The target is a phospholipid N-methyltransferase from Thermoactinomycetaceae.

Target sequence: MSWRQRVQFLSRFLQNPKKIGSVTPSSRFLVEALLDPVDWAKVKTIVELGAGTGVLTRKIARRIRDDSHVYIFEQDSKLAQALKARYPQMIHCSDAKQLSFELEMNGVHQVDCIISSLPFANFSMKERVILLKGIQQVLAQKGVFIAYQYSLQMRGLFEEYFPHVDTRFIPFNLPPSFVYICRKDPCIHLKLDRKKNTLLTI

Starting binder sequence: NPPTPEQLEQMFEYATAKLQEEINPGMGDAEFEEFLAEVHKSFKPLFSPDLLRRMRRQLRRYHREVMAAAAQ

The two are predicted to dock like this:
Amino acid sequence: MSWRQRVQFLSRFLQNPKKIGSVTPSSRFLVEALLDPVDWAKVKTIVELGAGTGVLTRKIARRIRDDSHVYIFEQDSKLAQALKARYPQMIHCSDAKQLSFELEMNGVHQVDCIISSLPFANFSMKERVILLKGIQQVLAQKGVFIAYQYSLQMRGLFEEYFPHVDTRFIPFNLPPSFVYICRKDPCIHLKLDRKKNTLLTI
Amino acid sequence: NPPTPEQLEQMFEYATAKLQEEINPGMGDAEFEEFLAEVHKSFKPLFSPDLLRRMRRQLRRYHREVMAAAAQ
């Protein structure tokens, strides 16, 4: 099949009304893959990058401890205003490229978890590097960075910034998605959970 | 029913990522322009003119990155 045929096929696929309902960012399978790796009992500070309409934010709010802090980054002012109205207890920020600055202004030097809905593949290389440097800088040694993308394009760059990158393919999400689970340290509990047929954290 | 703005953005992000998979160092400038023309034509029913311009801009940037990396 030529690239011309694949381009035409992709367009026809996305024009199908039944398939359109499957491309929401909040499918149950994708949400579980993003949130289940997190040890919610131990998270003190969590960051969400690219909060959008707050579907993932709502799931985070239900899982976080009462004494934990949530930082929400959303650059669209209307979406951010709606998020702030609904979650006034969370810390609301705009520009994910300013991640380390925003945390420093709140006296936060490290975070336990960063979950990202940002479309890294759609950013320039310069923007990708700025974002990943900020993420690596603020993530605690035992913290976890979790992101989803629609391809394996970002795997190599994530591996440049994190020595341990687990990739999970979510085939029954449309669009099909890859969840990247990135850590600075290996975790003995993660290996044990895999033996129990659990991909999820540690 | 027409897609919501959130659905349109997700469709755009997905389409752009999948289209980038077609771009490789062997796709020279002439072939890449044919590719962009096909992308524009094929996605015109889905995306506004603004989104199509954004998509083509992102694909051009990606092609330049791929070609620059190959010259390294």

Every structure and effect described here is a prediction, and no binding measurements were involved.

## Mutant 1

Changing threonine 16 to isoleucine, in the binder's first helix, left the ranking about the same. Both side chains lay against the target's Asn122, so the more hydrophobic residue found no new partner. The starting design remained the template.

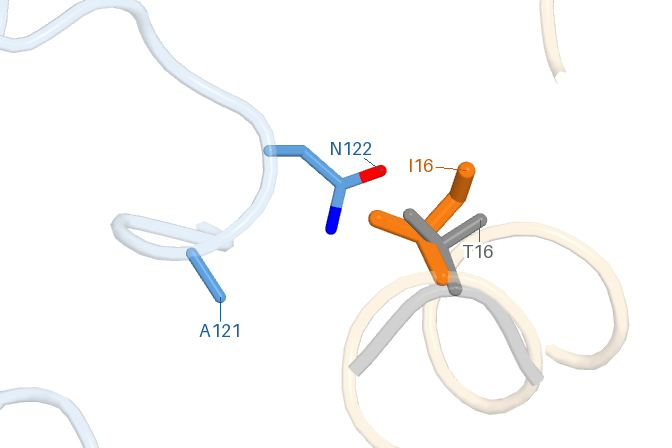
Threonine 16 to isoleucine near target Ala121 and Asn122, with the old side chain in gray, the new one in orange and target residues in blue. These views use one predicted model apiece and draw its polar contacts as dashes; the discussion ignores those that don't recur across predictions.

## Mutant 2

Glutamate 13 to proline together with tyrosine 14 to histidine, both in helix 1, ranked lower. The binder's Tyr14 had touched target Leu10, Phe13, Leu14, Tyr150 and Pro175, of which histidine kept only Pro175. Proline lost glutamate's contact with target Pro119, and the binder shifted position. Either a helix disturbed by proline or the smaller, more polar ring could have been responsible.

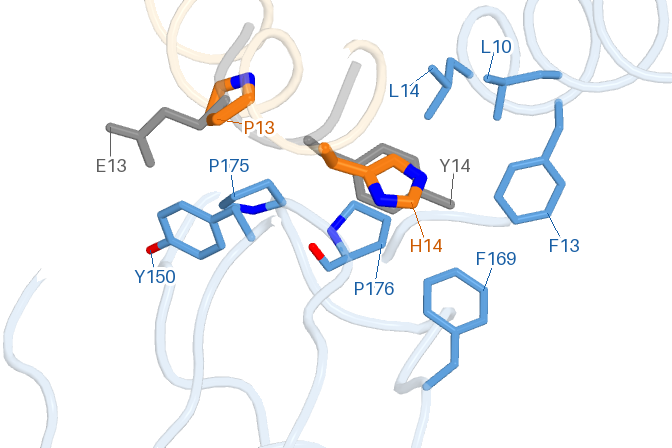
Glutamate 13 to proline and tyrosine 14 to histidine, with target Leu10, Phe13, Leu14, Tyr150 and Pro175.

## Mutant 3

Glutamate 13 to asparagine, paired with methionine 27 to threonine, had a roughly neutral predicted effect. Asparagine stayed against target Pro119 and added a hydrogen bond to target Asn122. Threonine, in the loop after helix 1, gave up methionine's contact with target Trp3. A gain and a loss may have cancelled, and neither substitution was kept.

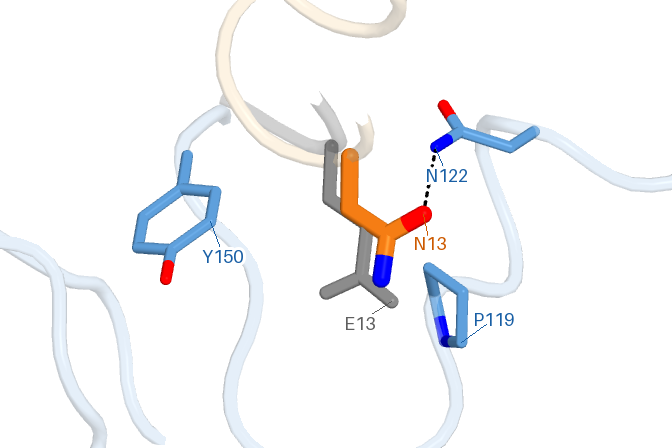
Glutamate 13 to asparagine, with target Pro119, Asn122 and Tyr150.

## Mutant 4

With glutamate 34 to aspartate, in helix 2, the score was essentially unchanged, and the template stayed. The shorter acid still touched target Trp3 but no longer formed a salt bridge with target Arg4. That bridge seemed dispensable, perhaps because the binder's Glu38 also paired with Arg4.

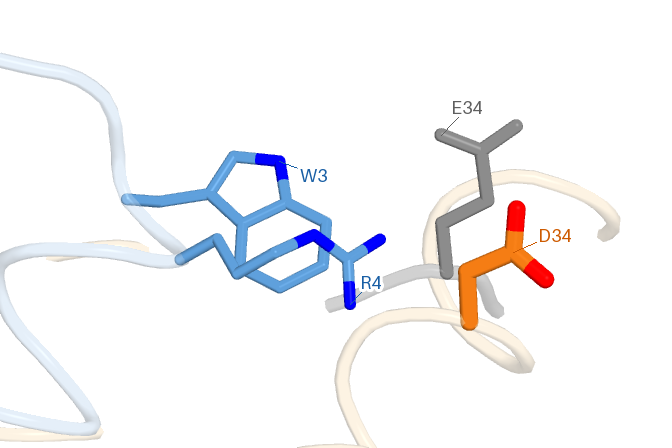
Glutamate 34 to aspartate beside target Trp3 and Arg4.

## Mutant 5

Methionine 11 to leucine with glutamate 13 to asparagine was superior by the score. On the target, the new leucine in helix 1 kept Ile20 and exchanged Leu14 for Val23, remaining among hydrophobic partners. Asparagine again hydrogen-bonded to target Asn122, this time with the binder's Met27 intact. This mutant could not apportion the credit, and both substitutions entered the template.

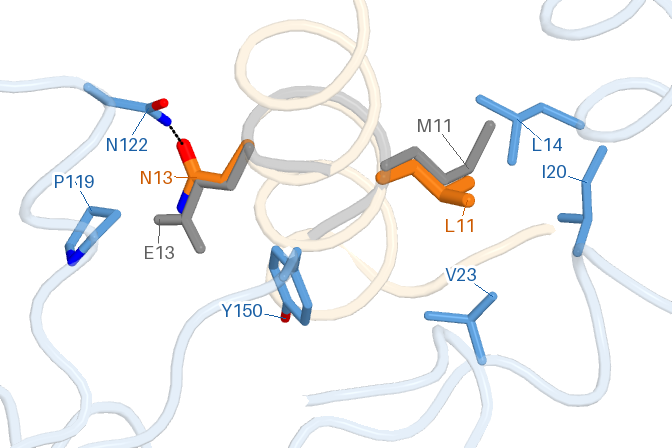
Methionine 11 to leucine and glutamate 13 to asparagine, with target Leu14, Ile20, Val23, Pro119 and Asn122.

## Mutant 6

The predicted effect of glutamate 21 to glutamine, in helix 1, was negative. Both residues only grazed target Ser151, so the contacts did not explain the decline. The two are similar in size, which suggested that the charge mattered.

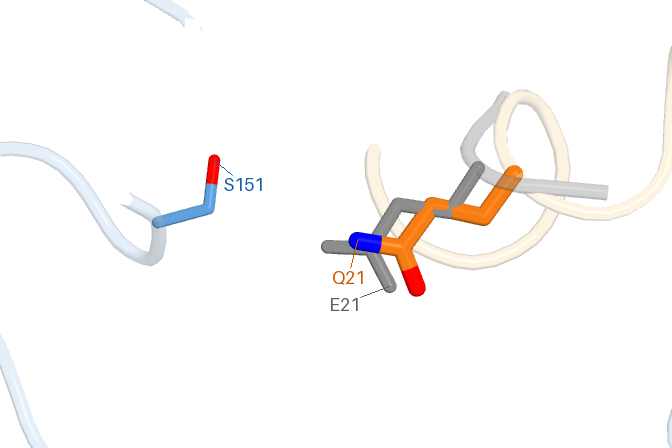
Glutamate 21 to glutamine next to target Ser151.

## Mutant 7

Glutamate 21 to alanine also ranked below the template. Alanine lost the faint contact with target Ser151, and in helix 3 the binder's Tyr62 and Glu65 stopped packing against target Gln153 and Met125, respectively. Glutamate may have helped position the binder despite touching so little.

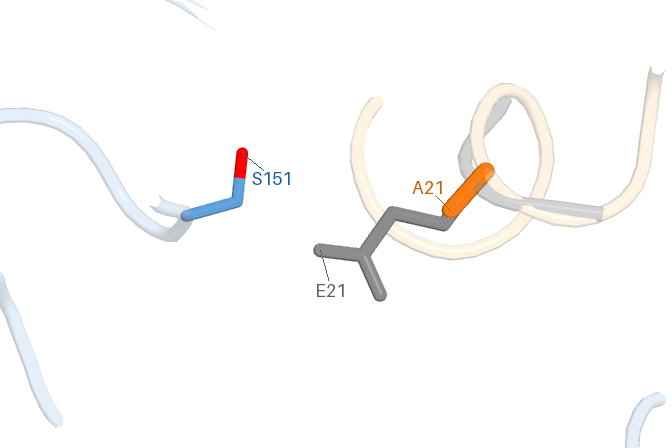
Glutamate 21 to alanine next to target Ser151.

## Mutant 8

Asparagine 13 to alanine, combined with glutamine 58 to isoleucine in helix 3, was predicted to bind more weakly. Alanine still met target Pro119 but could not supply the hydrogen bond to target Asn122. Isoleucine rested against Asn122, where glutamine had bonded to the backbone. Two hydrogen bonds to one residue thus vanished together, and neither substitution could be blamed alone.

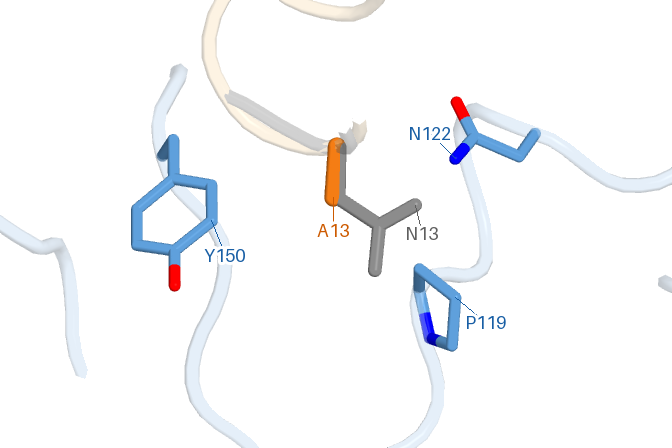
Asparagine 13 to alanine, with target Pro119, Asn122 and Tyr150.

## Mutant 9

The modelled interface deteriorated on changing methionine 27 to aspartate. This loop position lost its contact with target Trp3, as did the binder's Glu31, and the binder's Val39 parted from target Val7. A long, nonpolar side chain probably covered the indole ring better than a short, polar one, consistent with threonine's loss of the same contact.

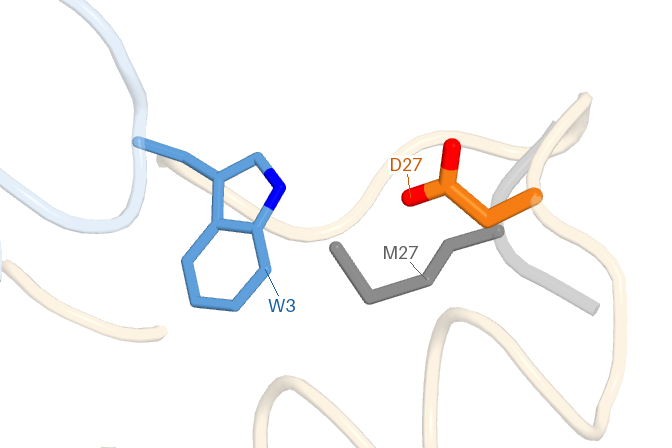
Methionine 27 to aspartate near target Trp3.

## Mutant 10

Reverting asparagine 13 to glutamate was inferior by the score. Glutamate kept the contact with target Pro119 but bonded to target Asn122 through the binder's backbone instead of its side chain. This isolated a contribution from the binder's Asn13, whose short amide, able to donate and accept hydrogen bonds, apparently suited the site. Asparagine was retained.

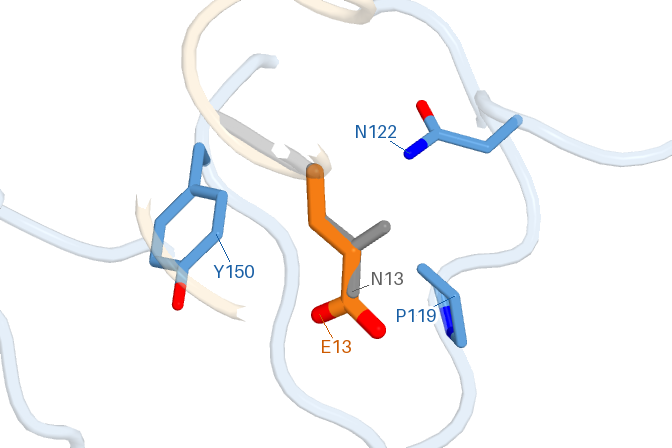
Asparagine 13 to glutamate, with target Pro119, Asn122 and Tyr150.

## Mutant 11

Glutamate 34 to methionine ranked about level with the template and was not adopted. Like aspartate, methionine kept the contact with target Trp3 and lost the salt bridge to target Arg4. Neither the bridge nor the charge appeared important at this position.

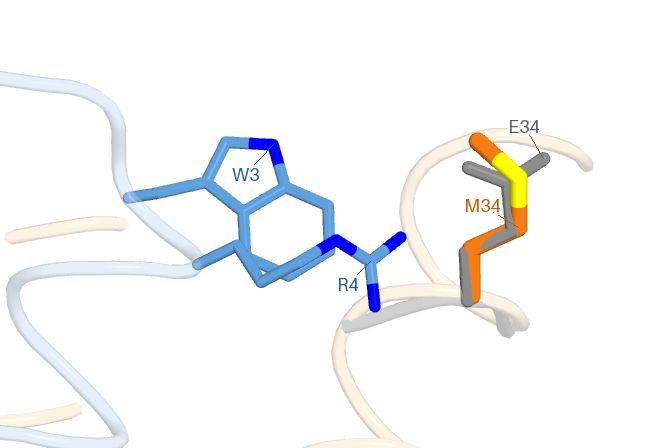
Glutamate 34 to methionine beside target Trp3 and Arg4.

## Mutant 12

For tyrosine 14 to isoleucine, the predicted effect was negative. Isoleucine retained target Leu14, Tyr150 and Pro175 and even added Val23, while elsewhere a hydrogen bond to target Tyr150 passed from the binder's Gln10 to its Lys18. The contacts gave no clear cause. A large aromatic ring may have filled this hydrophobic site better than either isoleucine or histidine.

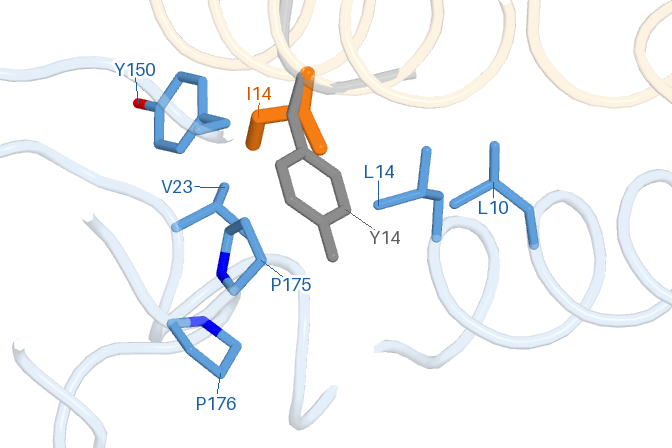
Tyrosine 14 to isoleucine among target Leu10, Leu14, Val23, Tyr150 and Pro175.

## Mutant 13

Replacing glutamine 58 with arginine gave a mutant predicted to bind more weakly. Arginine lay against target Asn122 without glutamine's bond to its backbone, and the binder's Gln10 lost its hydrogen bond to target Tyr150. A long, charged side chain may have been a poor fit here.

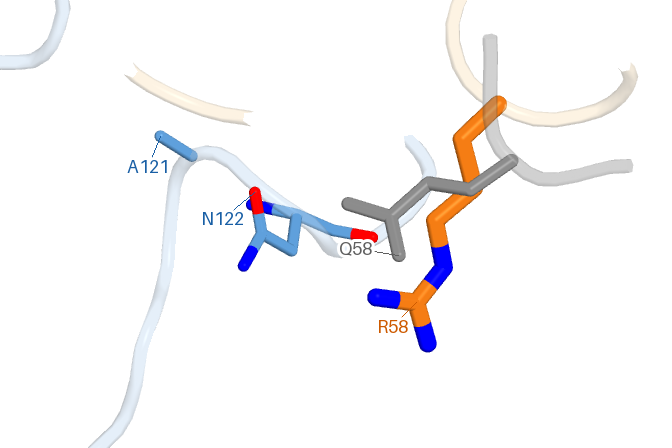
Glutamine 58 to arginine near target Ala121 and Asn122.

## Mutant 14

Threonine 16 to isoleucine, now made alongside Leu11 and Asn13, ranked far higher and became the template. Whereas threonine had touched target Asn122, isoleucine settled against target Ala121, a suitable nonpolar partner. The binder's Gln20 also gained packing against Ala121, and its Tyr14 reached target Leu10 and Pro176. The same substitution had been neutral in the starting design, so its benefit evidently depended on one or both of the intervening changes.

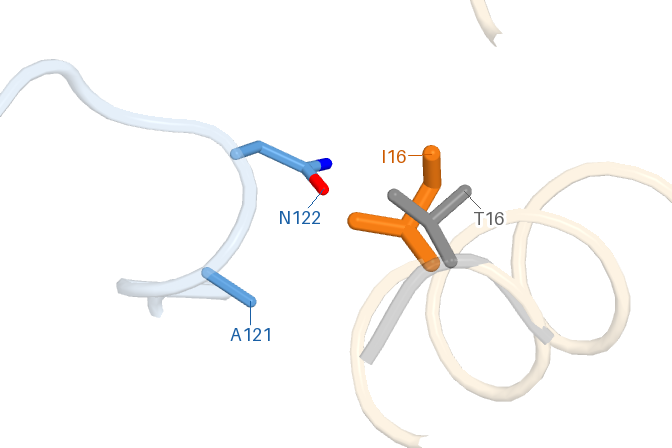
Threonine 16 to isoleucine near target Ala121 and Asn122.

## Mutant 15

Glutamine 20 to isoleucine with glutamate 21 to aspartate, both in helix 1, was far inferior by the score. Isoleucine still touched target Ala121 but lacked glutamine's hydrogen bonds to that residue's backbone and to target Gln153. Aspartate fell short of target Ser151. The binder's Ile16 also slipped from Ala121 back to Asn122. The cost could not be divided between the two substitutions.

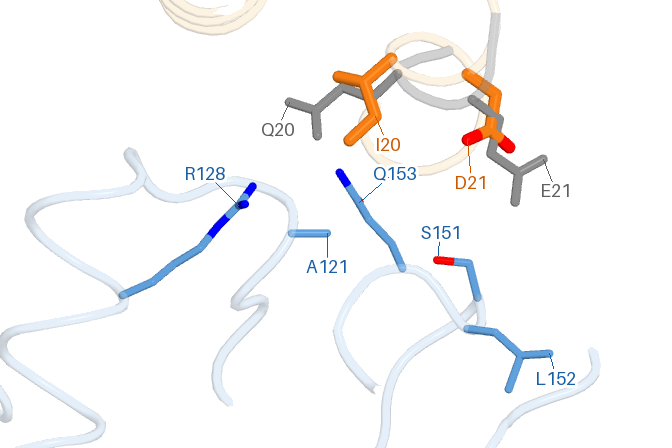
Glutamine 20 to isoleucine and glutamate 21 to aspartate, with target Ala121, Arg128, Ser151 and Gln153.

## Mutant 16

With glutamine 20 to methionine alone, the modelled interface deteriorated sharply. Methionine touched target Ala121 and Asn122 but lost both of glutamine's hydrogen bonds. Again the binder's Ile16 left Ala121 and its Tyr14 left target Pro176, and a new salt bridge from binder Arg61 to target Glu127 did not compensate. The glutamine amide probably anchored helix 1 in a way that nonpolar side chains could not.

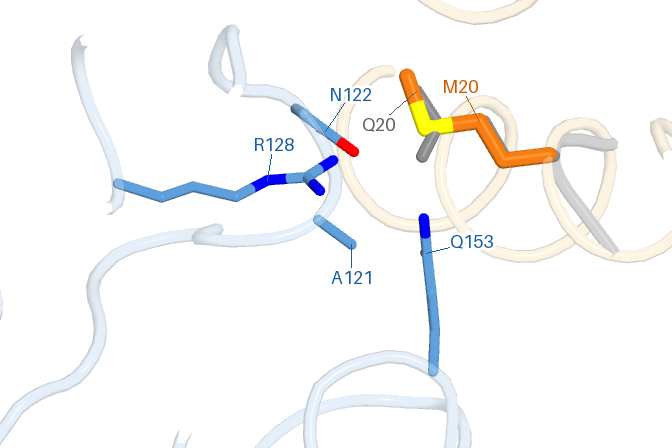
Glutamine 20 to methionine, with target Ala121, Asn122, Arg128 and Gln153.

## Mutant 17

Histidine 63 to arginine, in helix 3, ranked lower, and histidine was kept. Neither residue made lasting contact with the target, so the interface offered no explanation.

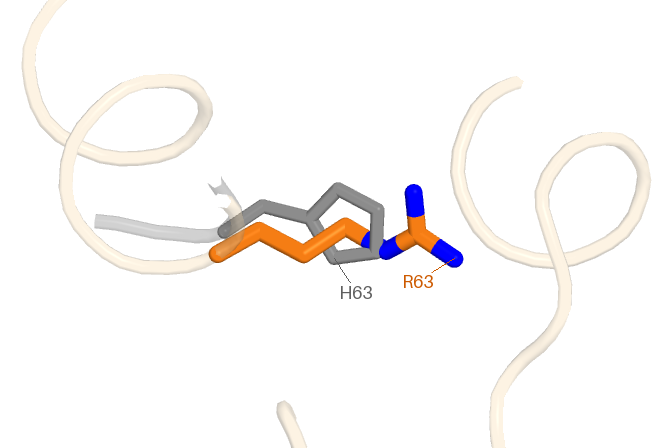
Histidine 63 to arginine, with no target residue near enough to be drawn.

## Mutant 18

Glutamine 58 to isoleucine, on its own, was predicted to bind more tightly and was kept. It traded a hydrogen bond to target Asn122 for packing against that residue. Arginine had made a similar trade and ranked lower, so compact, nonpolar bulk may have been the advantage. Unlike mutant 8, this design had both Asn13 and Ile16, either of which might account for the different outcome.

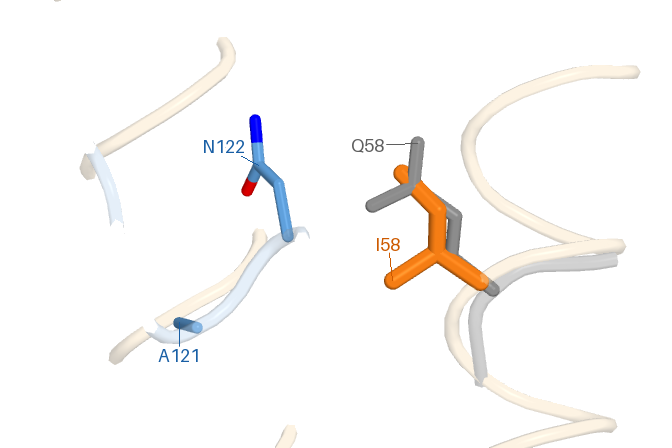
Glutamine 58 to isoleucine near target Ala121 and Asn122.

## Best design and the target's preferences

Mutant 18 was the best design, ranking far above the start with a confidently predicted interface. It carried methionine 11 to leucine, glutamate 13 to asparagine, threonine 16 to isoleucine and glutamine 58 to isoleucine.

Final binder sequence: NPPTPEQLEQLFNYAIAKLQEEINPGMGDAEFEEFLAEVHKSFKPLFSPDLLRRMRRILRRYHREVMAAAAQ

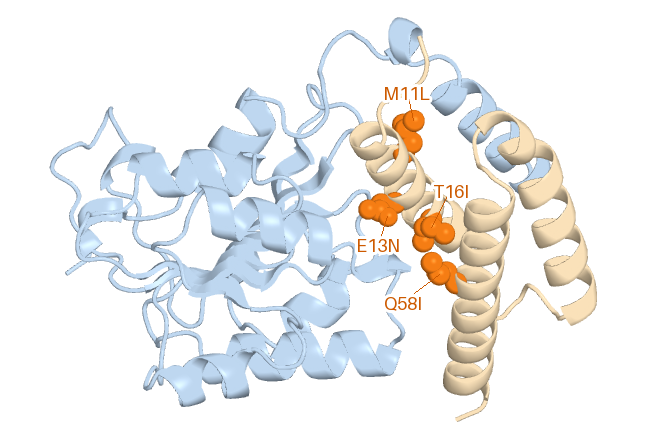
The final complex, with the target in pale blue, the binder in pale orange and side chains that differ from the start as orange spheres.

The predictions favored a mix of amides and branched nonpolar residues around target Ala121 and Asn122. The binder's Asn13 bonded to Asn122, and its Gln20 to target Arg128, Gln153 and the Ala121 backbone. Isoleucines at binder positions 16 and 58 supplied the packing, though each helped only in a suitable background. Leu11 came with an improvement but was never tested alone.

Elsewhere, the predictions favored a large aromatic residue at binder position 14, against target Leu10, Leu14, Tyr150, Pro175 and Pro176, along with methionine at 27 against target Trp3 and glutamate at 21 near target Ser151. Position 34 tolerated both aspartate and methionine. The binder's Glu22 and Glu38 paired with target Arg6 and Arg4, and its Phe35 and Phe43 covered the same target helix, but these were never varied.

The changes to avoid, by these predictions, were nonpolar residues at binder position 20 above all, followed by smaller residues at 14, glutamate at 13, loss of the acid at 21, aspartate at 27 and arginine at 58 or 63.